The binding site on UPF0235 protein TBH_C2607 from Thiolapillus brandeum poses a problem of mixed chemistry. Arginines and lysines lie alongside small hydrophobic residues and exposed backbone, so a binder has to accommodate charge, shape and hydrogen bonding on the same surface. The structures here are computed, and every effect on binding is a prediction drawn from them, not a measurement.

Target sequence: MSSSWYRTDGEDLLLFIRVQPRSSKDGFAEVMENVRKLRIKAAPVDGKANNHLIRYLSKRLGIPKSRIQVETGHTSRNKRIRLKGLHKLPDDLD

Starting binder, a helical miniprotein of 86 residues: SNNVLSRADRREIREILDEILPVVEEMEEEESEELIDALDDQADVYVQQIYQILKAVGDPEALDELFEIAEEYPEVMVWLELFFGV

The two are predicted to dock like this:
Amino acid sequence: MSSSWYRTDGEDLLLFIRVQPRSSKDGFAEVMENVRKLRIKAAPVDGKANNHLIRYLSKRLGIPKSRIQVETGHTSRNKRIRLKGLHKLPDDLD
Amino acid sequence: SNNVLSRADRREIREILDEILPVVEEMEEEESEELIDALDDQADVYVQQIYQILKAVGDPEALDELFEIAEEYPEVMVWLELFFGV
């Protein structure tokens, strides 16, 4: 089975994301080696870049922030993120 | 003590932050996605070097001290926050 940047795990989805800071705008970008790049715009003095990441995902995927969990990658820009109770991604991310 | 990072560790961290800053600044001016990705990888290598220093110290308070130093580098702060999950 070919690898993908996301997979199901029970009732959840797991995402494999590389977070890339940018000044322009937030957005999912290309898949590279089974990891999907996610551009995150955060102000340099925000002091809460990881909170912005979670807020973006919540808005983009239409689920509450409480259903978004960073499982691994706490000392890495490559992160495994659990989306609790989400069965599929929006069609434009599939 | 109040400082778990040695004077040598702090100097090394500042030197690395000095190297990251122009990389981040170049990314903001660059239009080529291929070059932007290469600069992103370069910045990540530097942040990983900082991480190795913190690991060698082995004290969780070292992270707080890193962010105190990084206040002088606001453009780099986002990279550290995303890397460390802050």

At the outset, binder helix 2 presents acidic side chains to the target's R18, R22, K37, R39 and R77. Helix 4 lies against the target's V19, P21, A42, A49 and the loop around T75, while helix 1 reaches its S23.

## Candidate 1: position 75

The edit is E to D at position 75 in binder helix 4, where the glutamate just grazes the target's P44. Predicted binding is about the same, so the starting design remains the running best. The shorter aspartate has no lasting contact with the target, and the original touch probably contributes little.

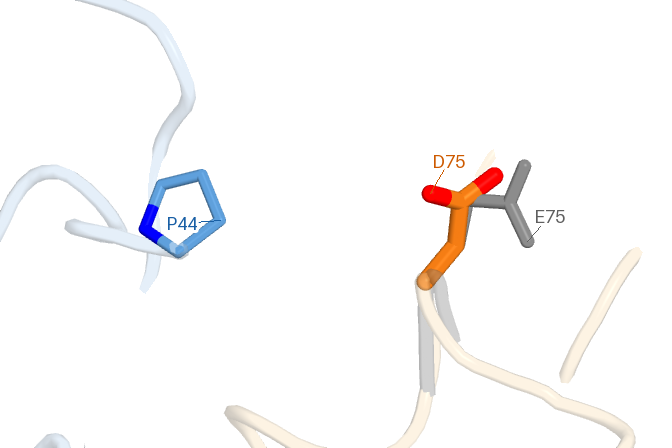
E to D at position 75 near the target's P44, with the old side chain in gray, the new one in orange and target residues in blue. Here and below, any dashes link polar atoms that lie close in one sampled model; the text follows the consensus of the predictions, so the two can differ.

## Candidate 2: position 82

L to F at position 82 changes a helix 4 residue that nestles against the target's V19, P21 and A49 and hydrogen-bonds through its backbone to K79. This candidate is predicted to bind worse and is set aside.

Phenylalanine keeps those contacts and adds the target's I40. Nearby, binder F83 and V86 gain backbone hydrogen bonds, but binder E81 loses its bond to the backbone of target A49. The rigid ring may fit only by shifting the end of the helix.

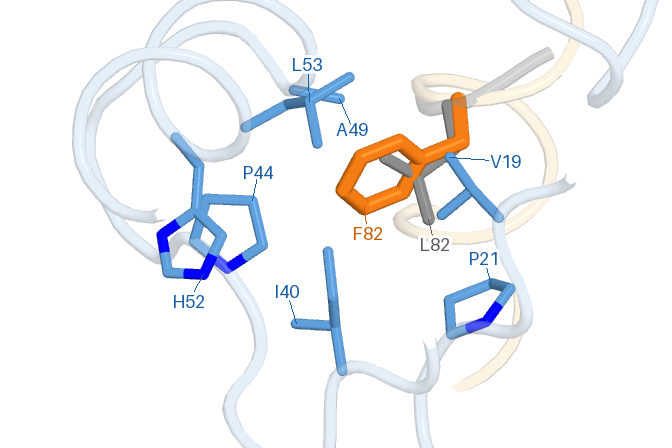
L to F at position 82, with target residues including V19, P21, I40 and A49.

## Candidate 3: position 79

Also in helix 4, W to M at position 79 replaces an indole resting on the target's P21 and R77. The predicted binding hardly moves, and the running best stands. Methionine reaches the same partners, and binder L82 now touches target I40. A flexible nonpolar chain seems to cover this surface as well as a ring does.

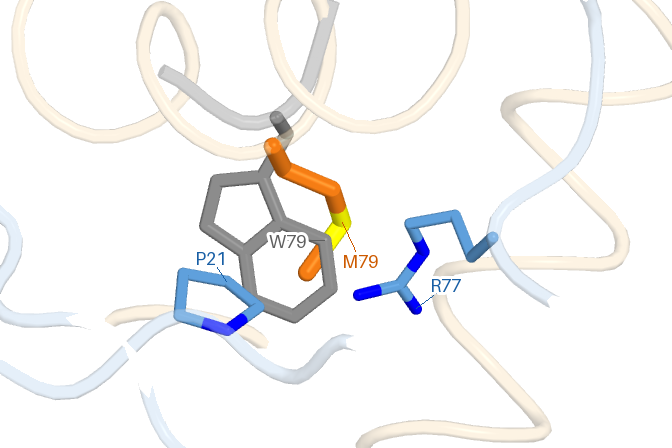
W to M at position 79 beside the target's P21 and R77.

## Candidate 4: position 41

D to P at position 41 replaces a helix 2 aspartate that forms a salt bridge with the target's R18. The candidate is predicted to bind far more weakly and is dropped. It has no reliable modelled placement on the target. Proline removes the charge, but it also lacks the amide hydrogen a helix needs, so it may distort the whole acidic face.

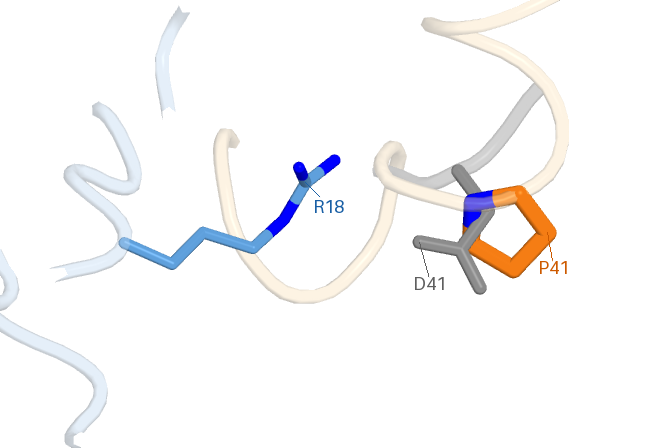
D to P at position 41, overlaid on the earlier design's pose, with the target's R18.

## Candidate 5: position 78

The edit is V to A at position 78, where the helix 4 valine contacts the target's P21 and A42. Alanine is predicted to bind more tightly, and this becomes the running best.

In this model the methyl group keeps only the A42 contact, while binder D37 gains contact with target K37. Alanine favors a helix more than beta-branched valine does, and its small size may let helix 4 settle more comfortably.

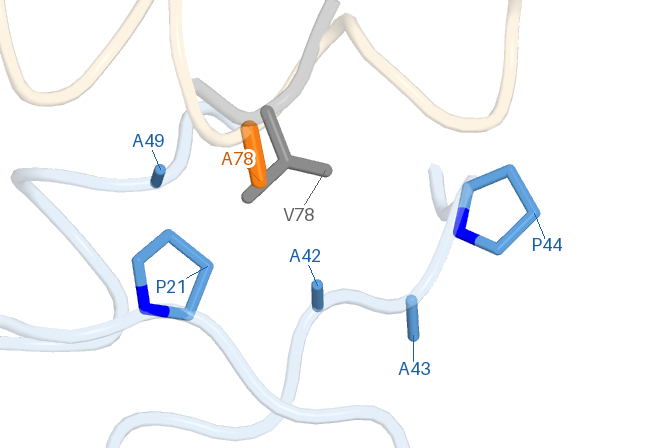
V to A at position 78 among target residues including P21, A42 and A49.

## Candidate 6: positions 22 and 85

Two edits come together: P to A at position 22 and G to N at position 85. The helix 1 proline has no persistent target contact, and the glycine, in the binder's tail, makes a backbone hydrogen bond to target N50. The pair is predicted to bind better, and both edits are carried forward.

Binder A22 stays off the target, while N85 lies against target H74 and hydrogen-bonds to it. Binder E33 gains a salt bridge to target R22, and binder E28 lets go of target S23. A steadier helix 1 or the new polar contact could be responsible, but the edits cannot be judged separately.

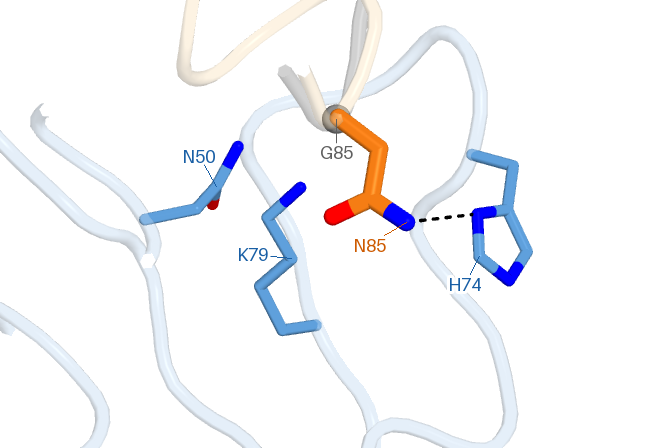
G to N at position 85, with the target's N50, H74 and K79.

## Candidate 7: position 51

Y to D at position 51 swaps out a helix 2 tyrosine that leans on the target's T75. No real change in binding is predicted, and the edit is not kept. Aspartate still touches T75, and binder F84 now does too, which may make up for the missing ring.

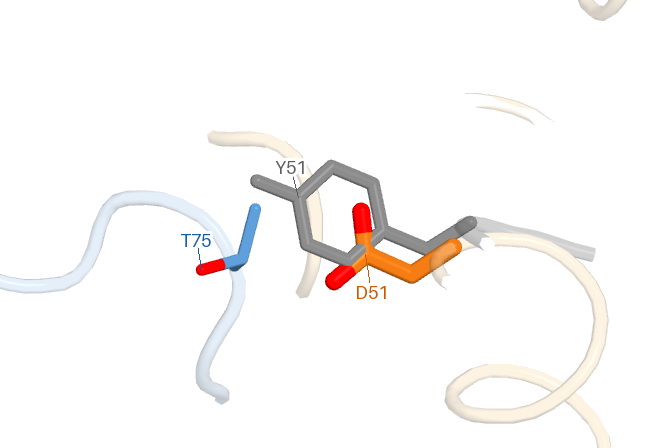
Y to D at position 51 next to the target's T75.

## Candidate 8: position 47

V to L at position 47 alters a helix 2 residue with no sustained target contact. The resulting design is predicted to bind more tightly and takes over as the running best.

Leucine only brushes target R77, and the larger changes are elsewhere. Binder M27 now meets target Q20 and makes a backbone hydrogen bond to R22. The salt bridge to target R22 passes from binder E33 to E28, and binder D37 loses its hydrogen bond to target Q20. The benefit is probably indirect, perhaps through leucine's greater helix preference or an adjustment within the bundle.

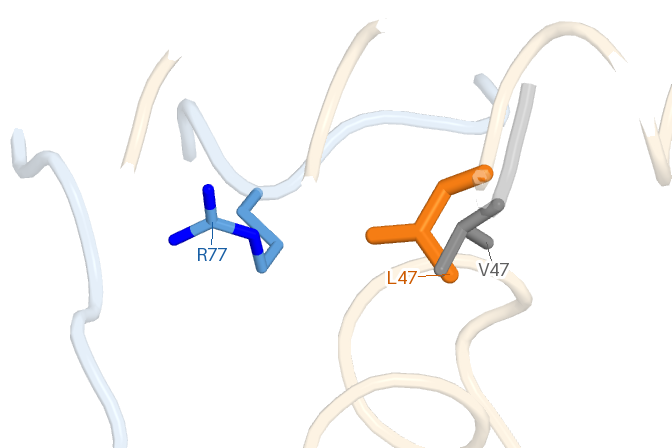
V to L at position 47 near the target's R77.

## Candidate 9: position 82

The edit is L to Q at position 82. By now the leucine contacts the target's V19, P21, I40, A49 and R77, with its backbone still bonded to K79. Glutamine is predicted to bind far worse, so leucine stays. No trustworthy arrangement of the complex emerges. Glutamine is similar in size, which suggests that the trouble is burying a polar amide among largely nonpolar neighbors.

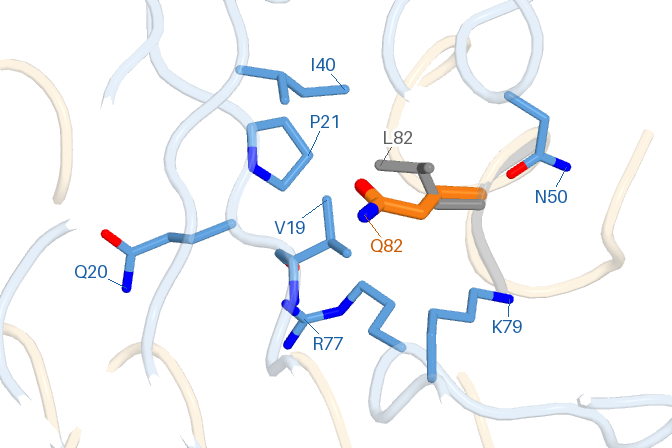
L to Q at position 82, overlaid on the earlier design's pose, with target residues including V19, P21, I40 and R77.

## Candidate 10: position 20

In helix 1, I to L at position 20 exchanges a residue that makes no regular contact with the target. Predicted binding stays roughly level, as does the choice of running best. Leucine is likewise off the interface, and although binder L82 loses its touch on target R77, that appears to cost little.

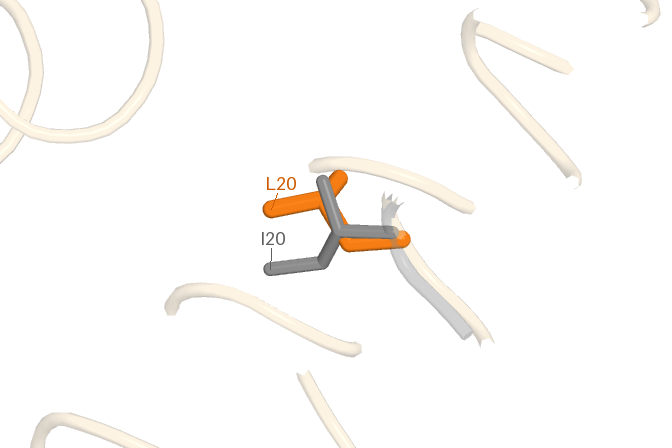
I to L at position 20, with no target residue close enough to be shown.

## Candidate 11: position 36

I to Y at position 36 replaces a helix 2 side chain that skims the target's Q20 and R22. This design is predicted to bind more weakly and goes no further.

Tyrosine makes fuller contact with both and hydrogen-bonds to the backbone of target P21, while binder D37 regains its bond to target Q20. However, binder M27 loses its hold on target Q20 and R22, and binder E28 loses its salt bridge. The ring seems to compete with helix 1 for the same patch.

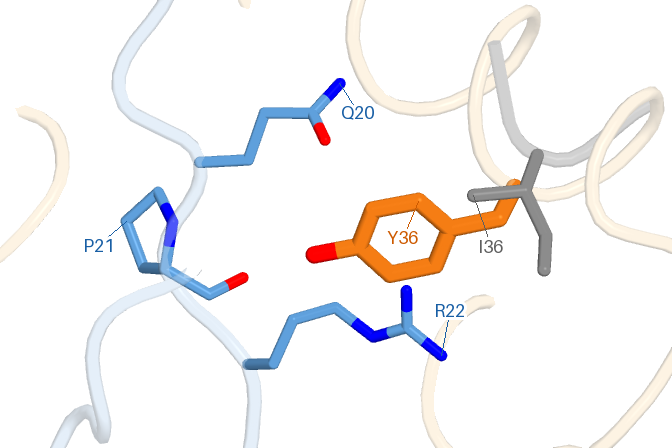
I to Y at position 36, with the target's Q20, P21 and R22.

## Candidate 12: position 81

E to M at position 81 changes a helix 4 glutamate that lies along target K48 and hydrogen-bonds to the backbone of A49. With methionine the binder is predicted to bind worse, and glutamate is retained.

The K48 contact survives, but the hydrogen bond does not. Target A49 sits near the start of a helix, where free backbone amides welcome a carboxylate, and a thioether is likely a poor substitute.

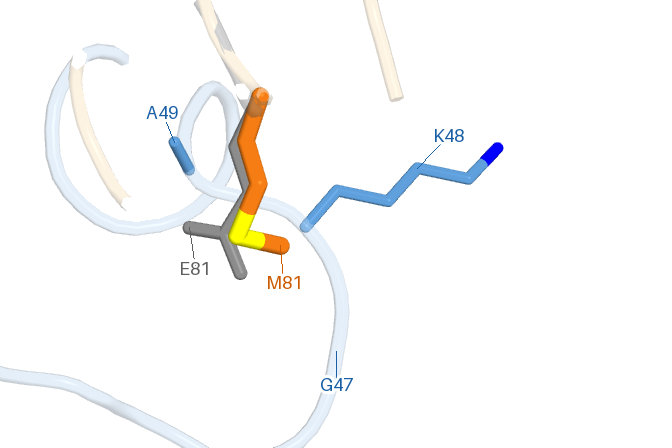
E to M at position 81 beside the target's G47, K48 and A49.

## Candidate 13: position 82

L to F at position 82 returns, now on the current running best, whose leucine sits among target V19, P21, I40, A49 and R77. Again the candidate is predicted to bind more weakly and is discarded.

The ring extends to target L53 and K79 but leaves R77, and binder M27 slips off target Q20. Binder E81 keeps its hydrogen bond this time, so that loss cannot explain both results. A mismatch of shape is the likelier common cause.

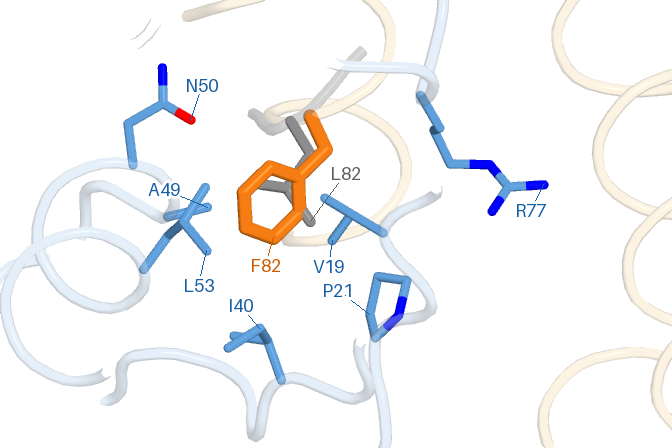
L to F at position 82 amid target residues including V19, P21, I40, A49 and L53.

## Candidate 14: position 33

The edit is E to Y at position 33, a helix 2 glutamate that forms salt bridges with the target's K37 and R39. Tyrosine is predicted to bind far more weakly, leaving the running best in place.

The ring rests on target R39 but cannot balance its charge. Binder D37 picks up target R39 and binder D40 picks up target K37, while helix 1 loses its hydrogen bonds to target R22 and S23. The substitute pairings apparently do not compensate for these losses.

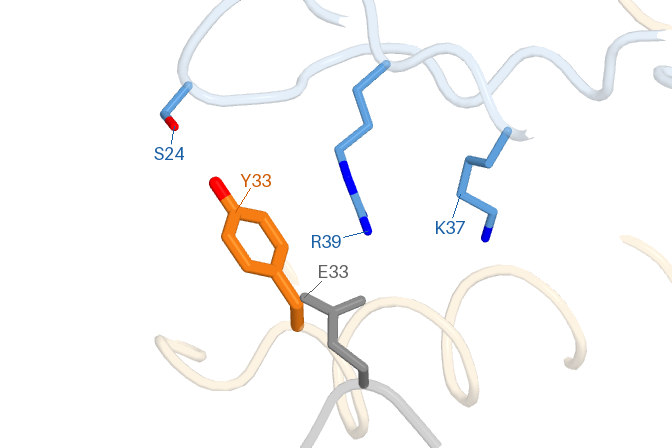
E to Y at position 33, with the target's S24, K37 and R39.

## Candidate 15: positions 47 and 86

This candidate combines L to W at position 47 with V to K at position 86. The leucine lightly touches target R77, and the terminal valine makes a backbone hydrogen bond to target N50. The combination is predicted to bind far worse, and neither edit is kept.

The binder cannot be placed with any confidence. Tryptophan may be too bulky where leucine fits, or lysine may be unwelcome near target K48; either or both could be responsible.

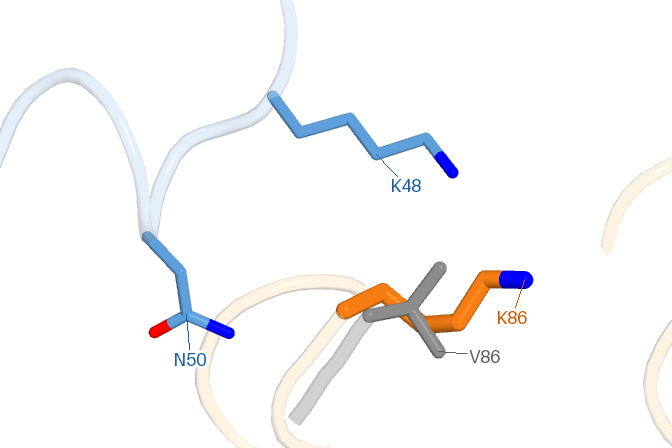
V to K at position 86, overlaid on the earlier design's pose, with the target's K48 and N50.

## Candidate 16: position 41

D to E at position 41 lengthens the acidic side chain paired with target R18. Binding is predicted to be much the same, so aspartate stays.

Glutamate makes only glancing contact with R18, and binder M27 loses contact with target Q20. This salt bridge seems dispensable, perhaps because binder D40 and D44 also engage target R18. That points to backbone disruption as the main problem with proline here.

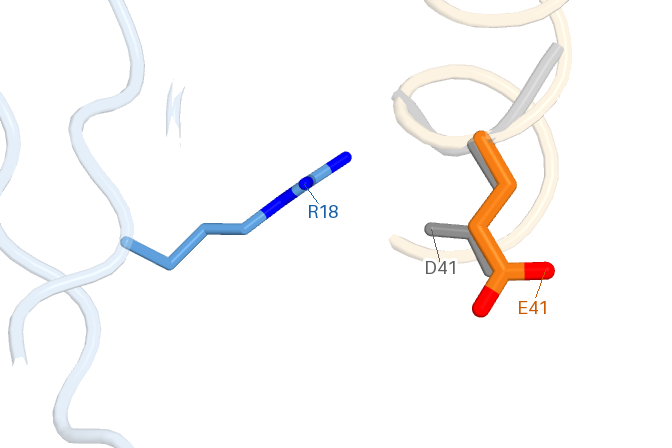
D to E at position 41 near the target's R18.

## Candidate 17: positions 81 and 83

Helix 4 receives E to G at position 81 and F to L at position 83. The glutamate contacts target K48 and bonds to the A49 backbone, while the phenylalanine covers target T75 and S76 and shares a backbone hydrogen bond with S76. This candidate is predicted to bind far more weakly and is not adopted.

Glycine scarcely reaches target A49, and leucine retains only T75. Binder M27 also releases target Q20 and R22, and binder D41 releases R18. The missing carboxylate, glycine's flexibility and the lost ring may all contribute, in proportions this pair cannot reveal.

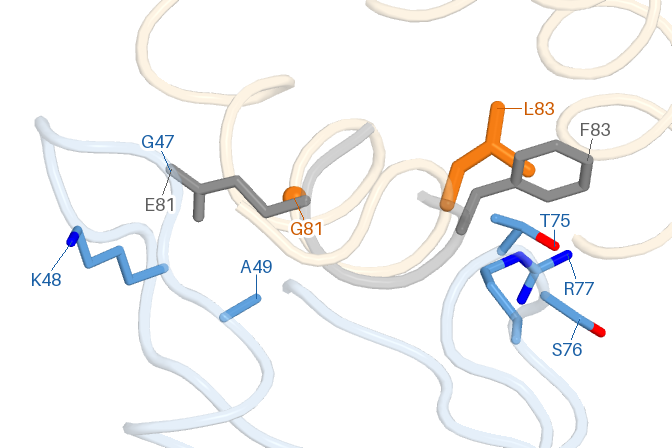
E to G at position 81 and F to L at position 83, with target residues including K48, A49, T75 and S76.

## What the target wants

The overall best is candidate 8, which carries P to A at position 22, V to L at position 47, V to A at position 78 and G to N at position 85. It is predicted to bind far better than the starting design, with a confidently modelled interface.

Final sequence: SNNVLSRADRREIREILDEILAVVEEMEEEESEELIDALDDQADVYLQQIYQILKAVGDPEALDELFEIAEEYPEVMAWLELFFNV

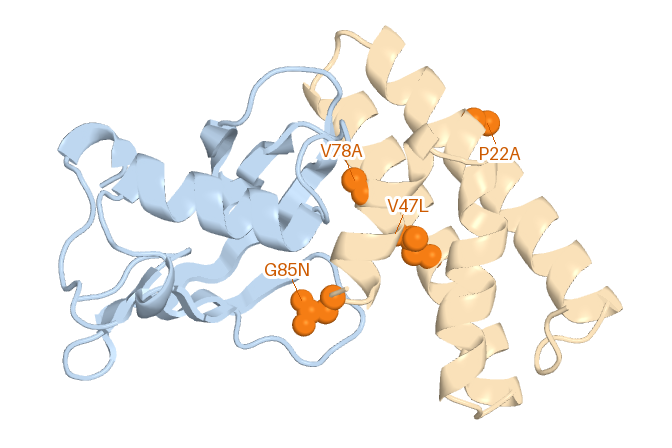
The final complex, with the target in pale blue, the binder in pale orange and side chains that differ from the start as orange spheres.

The predictions favor an unbroken, acidic helix 2. Binder E33 pairs with target K37 and R39, and is the acid with the clearest support. Binder D37 pairs with target K37, and binder D40 and D44 with target R18 and R77, though these were never varied. Position 41 accepts either acid, and leucine is preferred to valine at 47. Binder M27 and E28 need room to reach target Q20, R22 and S23.

On helix 4, the predictions favor leucine at 82 for the nonpolar patch around target V19, P21 and I40, a small alanine at 78, and glutamate at 81 for the backbone of target A49. Tryptophan or methionine serves at 79. F83 against the target's T75 and S76, and N85, which bonds to target N50 in the final model, are reasonable to keep, though each was changed only as part of a pair.

The predictions argue against proline at binder position 41, a polar residue at 82, a nonpolar one at 81, and aromatic rings at 33, 36 or 82. On this surface, a larger side chain can touch more of the target and still be predicted to bind worse.